Student: The target is a bacterial type II toxin-antitoxin system mRNA interferase toxin of the RelE/StbE family.

Target sequence: MAAYRVVLTPAAERQLAKMPHQAREMVAAVLVALGTNPRPTGCIKLSGTEDLWRIRVRQYRVIYQILDAELIVTIVKVGDRKDVYR

Starting minibinder: MLFIVNYKGRELYFIFPPSKHKEEAKRRFQEIARELAKQGLSIDEFKREMWRRMIEVDKEIESQ

The predicted pose of the binder on its target:
């Protein structure tokens, strides 16, 4: 059973800090789950980049990178679906 | 569980699995953060060591 360390970029930290409290807690719960399984049902590998993934949390999207050799999941950004792809 | 630490002028966010002893875990995480803050670590080193220590605490708590 592999466990991944979940770390956030400074951008992702700022984006979480801007969320309403309940939304931030909900997203945080999903980020915890990525540490146990970084490729859960519903994740999508983003085309055009070989190392980026996306998962949906209500109206928010989480863009993240999986480093299997290092057992690290890096949360690259979090935002509303309209903003996160820009 | 979301655990937040101010270190070297930045708010650092740690995402950690929920614990059945959440308040004890938080208290111990705060103690660890204070101890590590005295060691002159870079932000990256602080994050890695904080994560390692949090995992150790969780295993101790779950084994009680």
């Amino acid at each position: 059973m592999a466990a991944y360390r979940v770390v956030l970029t400074p951008a992702a930290e700022r984006q979480l800090a801007k969320m309403p409290h309940q939304a931030r807690e909900m997203v945080a719960a999903v980020l915890v789950a990525l540490g146990t399984n970084p490729r859960p049902t519903g994740c999508i590998k983003l085309s055009g980049t070989e190392d980026l993934w996306r998962i949906r949390v209500r109206q928010y999207r989480v863009i993240y990178q999986i480093l299997d050799a290092e057992l690290i999941v890096t949360i690259v950004k979090v935002g509303d679906r309209k903003d996160v792809y820009r | 569980m979301l655990f937040i630490v101010n270190y070297k002028g930045r708010e650092l966010y740690f995402i950690f699995p929920p614990s059945k002893h959440k308040e004890e875990a938080k208290r111990r995480f705060q103690e660890i953060a204070r101890e590590l803050a005295k060691q002159g670590l870079s932000i990256d080193e602080f994050k890695r060591e904080m994560w390692r220590r949090m995992i150790e605490v969780d295993k101790e708590i779950e084994s009680q």

All structures and binding outcomes here are computer predictions, not measurements.

How does predicted affinity change with W51D in the binder?

Tutor: It holds steady. W51, on the binder's second helix, packs against target R5, while aspartate only grazes R5 and V7. That ring contact seems dispensable. The starting design remains the incumbent, our best so far.

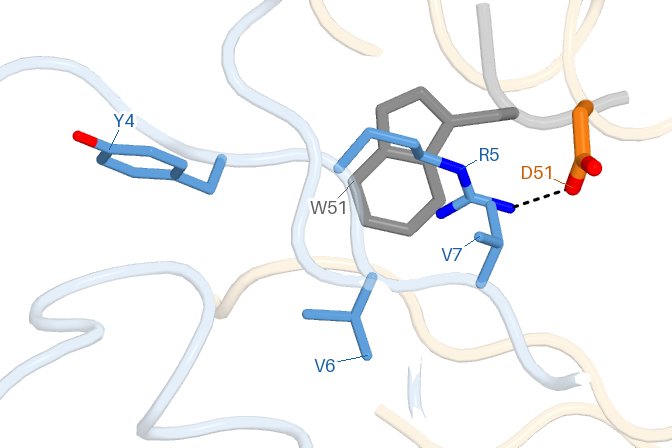
W51D near target R5 and V7, with the old side chain gray, the new one orange and target residues blue. In every panel, a dashed line is a polar contact in that particular model; some don't hold up in repeat predictions, and the text doesn't count them.

Student: Are Y13V and W51M together predicted to disrupt association?

Tutor: Yes, and the model cannot place the binder reliably. Y13, on the binder's second strand, packs against target E13, L16 and A17 and makes a backbone hydrogen bond to E13. Since position 51 tolerates aspartate, the shorter valine is the likelier cause, though this step doesn't isolate it.

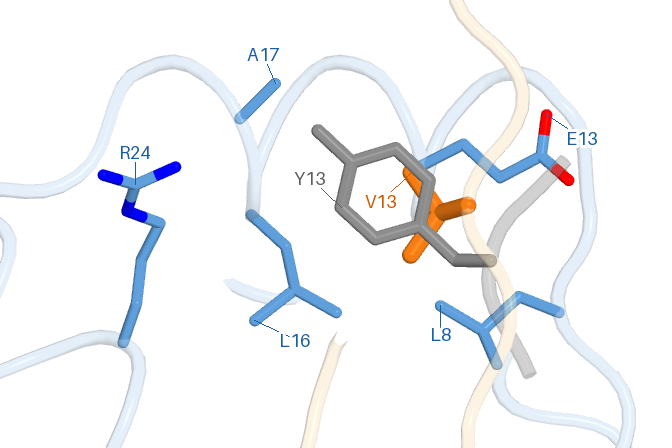
Y13V beside target E13, L16 and A17.

Student: Is K47Y with R48D predicted to be affinity-enhancing, reducing or neutral?

Tutor: Affinity-reducing, with no dependable pose. On the second helix, K47 forms a salt bridge with target E13, and R48 brushes target R5. Replacing both removes positive charge and adds an acid, which may suit the region around E13 poorly.

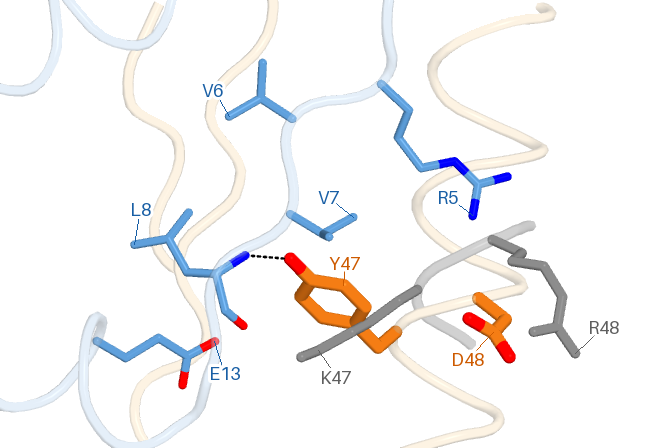
K47Y and R48D near target R5, L8 and E13.

Student: What does Y13F do to predicted affinity?

Tutor: It stays about level. Phenylalanine keeps the packing and backbone hydrogen bond, and also reaches target L8 and R24, while binder W51 picks up target V7. The hydroxyl appears unnecessary, but the incumbent stays.

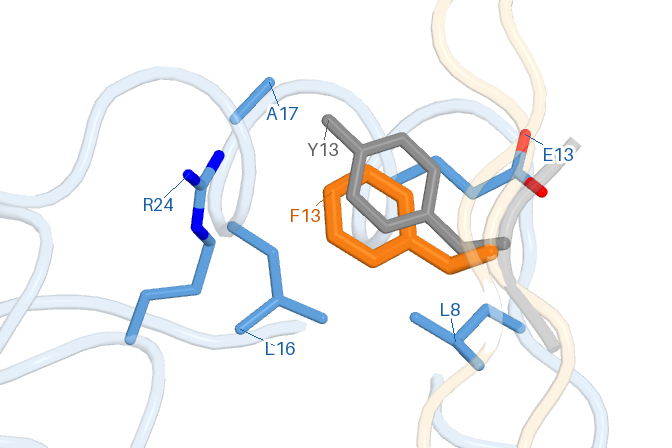
Y13F among target L8, E13, L16, A17 and R24.

Student: Does the model expect L2Y to disrupt association?

Tutor: No, it is essentially unaffected. L2, on the first strand, rests against target A28. The tyrosine variant's pose is uncertain, so I can't say how the larger ring fits, and it isn't kept.

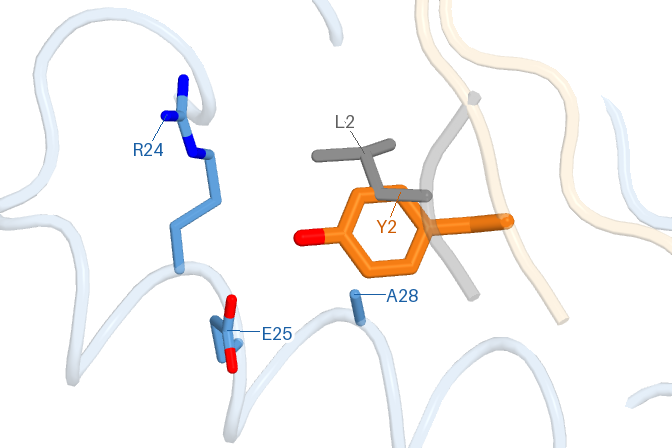
L2Y near target R24, E25 and A28.

Student: How would you categorise the predicted effect of L12F with I15K?

Tutor: Affinity-reducing, and no clear pose emerges. Both lie on the second strand. L12 only skims target E13, whereas I15 sits against the hydrophobic V6, L31 and V32. Burying a charged lysine there should be costly, although L12F may contribute.

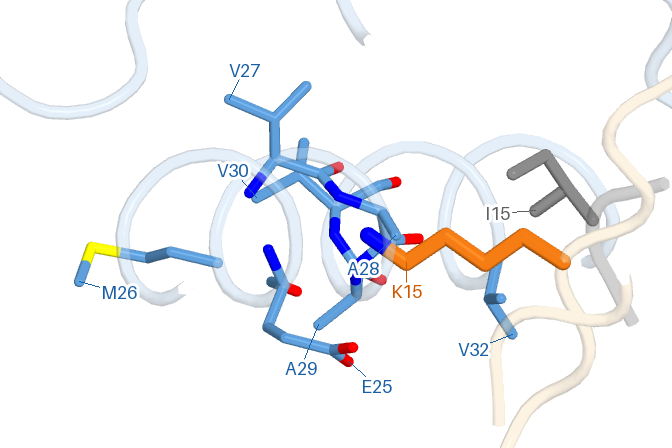
I15K, laid onto the earlier design's pose, near target A28 and V32.

Student: What happens to predicted affinity with I15G?

Tutor: It falls, and the binder's placement becomes doubtful. Glycine leaves no side chain to cover target V6, L31 and V32, and its flexibility may also loosen the strand.

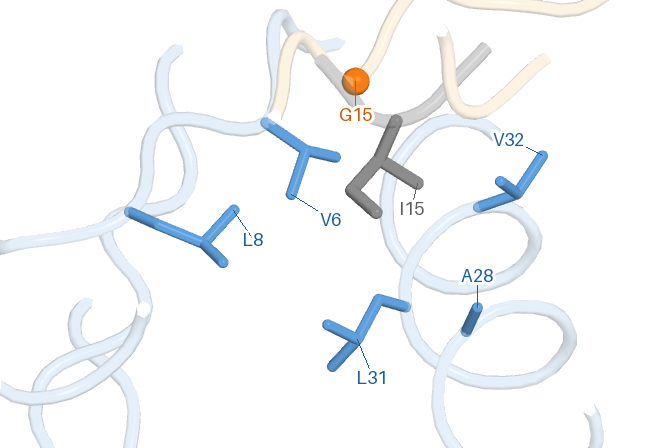
I15G beside target V6, L31 and V32.

Student: Is F14I predicted to disrupt association?

Tutor: No, it is predicted to promote it, and this becomes the incumbent. Neither residue makes steady contact with the target, so contacts don't explain the gain. Perhaps isoleucine, whose branching suits strands, helps position its neighbours 13 and 15.

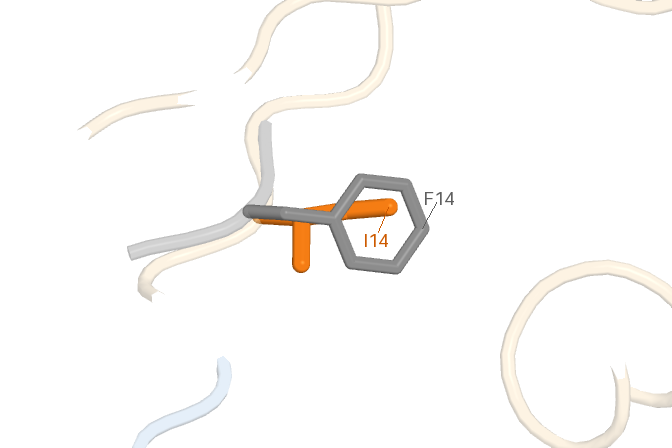
F14I, with no target residue close enough to be drawn.

Student: On that incumbent, which category does the prediction give K47R?

Tutor: Affinity-reducing. Here K47 only lightly touches target R5, L8 and E13, while arginine forms a salt bridge with E13. The contacts don't account for the loss, and a new salt bridge evidently guarantees no improvement.

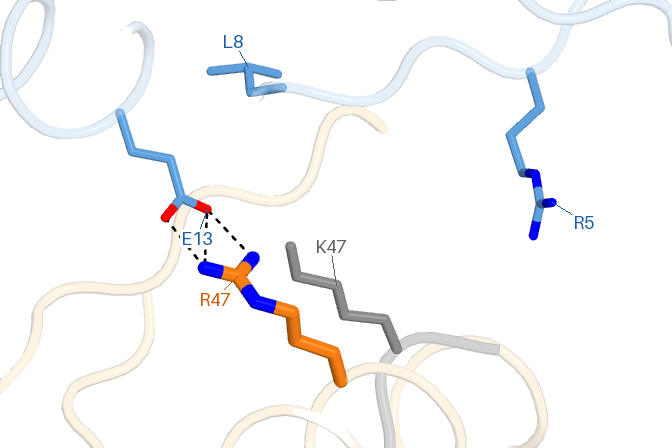
K47R near target R5, L8 and E13.

Student: How does predicted affinity respond to F16D?

Tutor: It drops. Both residues at this second-strand position just brush target V32, so the contacts offer no explanation. Phenylalanine may support the binder's own fold in a way a small acid cannot.

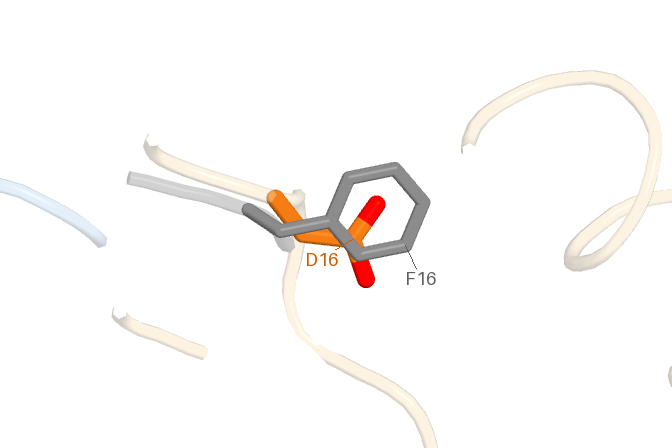
F16D, with no target residue near enough to be shown.

Student: Would L12K disrupt association in the model?

Tutor: Yes, severely, leaving no trustworthy pose. L12 hardly meets target E13, and although lysine could in principle pair with that acid, the leucine may matter more for holding the binder's strand in place.

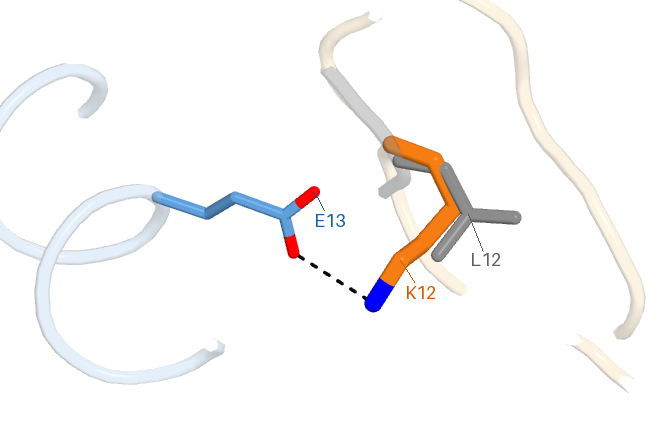
L12K beside target E13.

Student: Categorise the prediction for R10H with Y13I.

Tutor: Strongly affinity-reducing, with the pose unresolved. In the incumbent, second-strand R10 forms a salt bridge with target E13, and Y13 covers E13, L16, A17 and R24. Histidine is shorter and usually uncharged, and isoleucine lacks a broad ring. Either loss could be responsible.

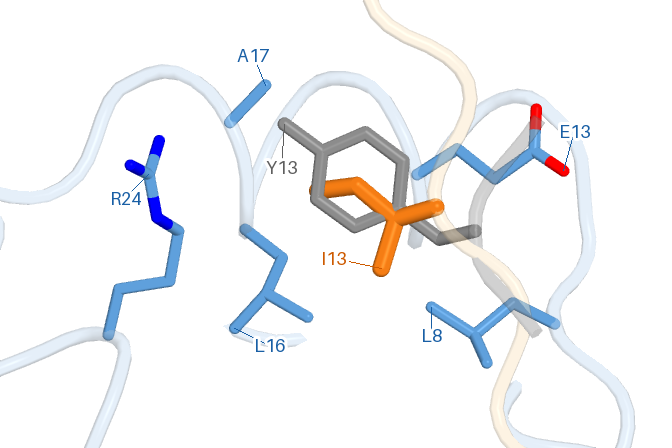
Y13I among target E13, L16, A17 and R24.

Student: Describe the change in predicted affinity from F16N with W51D.

Tutor: It falls, and the pose shifts. N16 still grazes target V32, while position 51 moves from target R5 to V7. Binder L12 now packs on target E13 and Y13 hydrogen-bonds to target R24, but binder R10 approaches the like-charged target R14. The earlier single mutations cast suspicion on losing F16, without settling it.

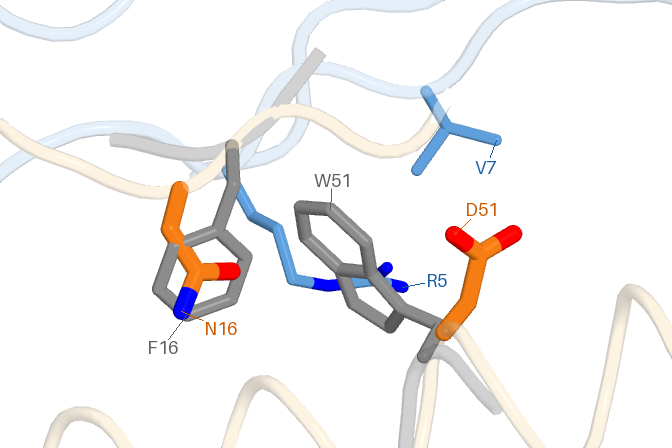
W51D and F16N with target R5 and V7, the old binder laid onto the new pose.

Student: Do Y13F and D58I together disrupt the modelled association?

Tutor: No, they promote it in the model, and both are carried forward. F13 keeps the backbone hydrogen bond and packing on target E13, L16 and A17, but leaves R24. Position 58, on the second helix, has no steady target contact either way.

Elsewhere, binder R10 packs on target P10, K47 hydrogen-bonds to the backbone of target L8, and R48 packs on target R5, while P18 eases off target V32. Y13F alone was neutral on the starting design, so D58I may help indirectly, but neither is isolated on this background.

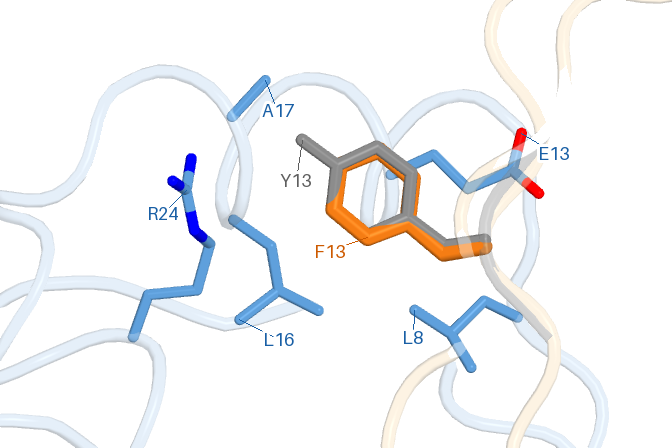
Y13F beside target E13, L16, A17 and R24.

Student: Does P18L count as enhancing, reducing or neutral for predicted affinity?

Tutor: Sharply reducing. P18, in the loop after the second strand, sits just at the edge of target V32. Leucine has no steady contact, and binder R48 loses its packing on target R5. Proline's rigidity may shape a loop that helps seat the binder.

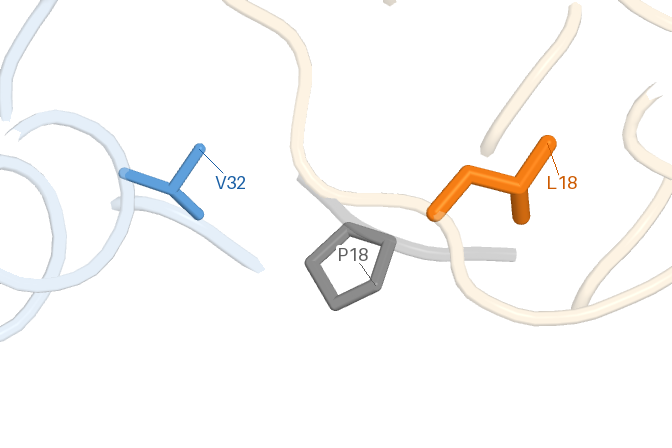
P18L near target V32.

Student: Where does R48L leave predicted affinity?

Tutor: About where it was, so the incumbent stands. Leucine packs against target R5 just as arginine does, suggesting that this contact uses the side chain's carbons more than its charge.

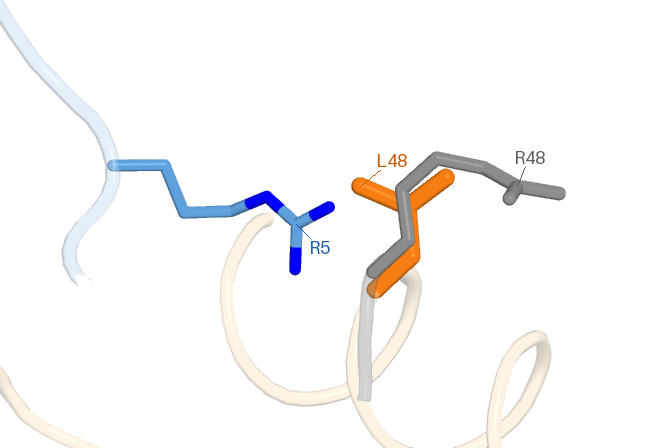
R48L beside target R5.

Student: Is I15V expected to disrupt association?

Tutor: No, predicted association improves, giving a new incumbent. Valine retains target V6, L31 and V32 while giving up isoleucine's contact with L8. Since glycine fares worse, the patch seems to need a hydrophobic side chain, with the more compact one perhaps fitting more comfortably.

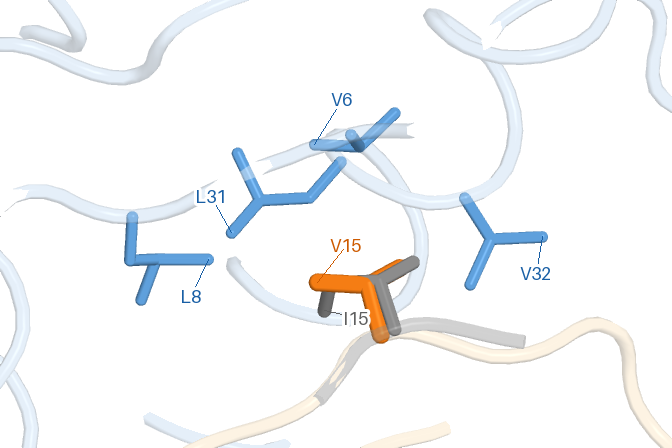
I15V among target V6, L8, L31 and V32.

Student: Which design comes out best overall?

Tutor: The one carrying Y13F, F14I, I15V and D58I. It is predicted to bind far better than the start, with a confidently modelled interface.

Final sequence: MLFIVNYKGRELFIVFPPSKHKEEAKRRFQEIARELAKQGLSIDEFKREMWRRMIEVIKEIESQ

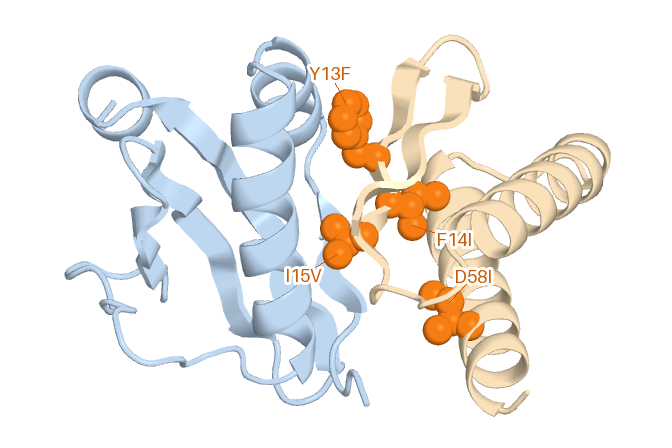
The whole final complex, with the target pale blue, the binder pale orange and the side chains that differ from the start as orange spheres.

Student: What does this target want from a binder?

Tutor: The predictions favor an interface centred on the binder's second strand. Position 13 suits an aromatic ring over target E13, L16 and A17, with a backbone hydrogen bond to E13. Position 15 suits a compact, branched hydrophobe against target V6, L31 and V32.

Around these, binder R10 and K47 form salt bridges with target E13, and K47 also bonds to the backbone of target L8. Lysine is preferred to arginine there. Binder L2, against target R24 and A28, and R48 and W51, against target R5, appear more tolerant of change.

The predictions also favor residues that make little or no target contact: L12, I14, F16, P18 and possibly I58. They argue against glycine at 15, lysine at 12, small polar residues at 16 and leucine at 18. On the weaker evidence of paired mutations, they also discourage lysine at 15 and losing the ring at 13.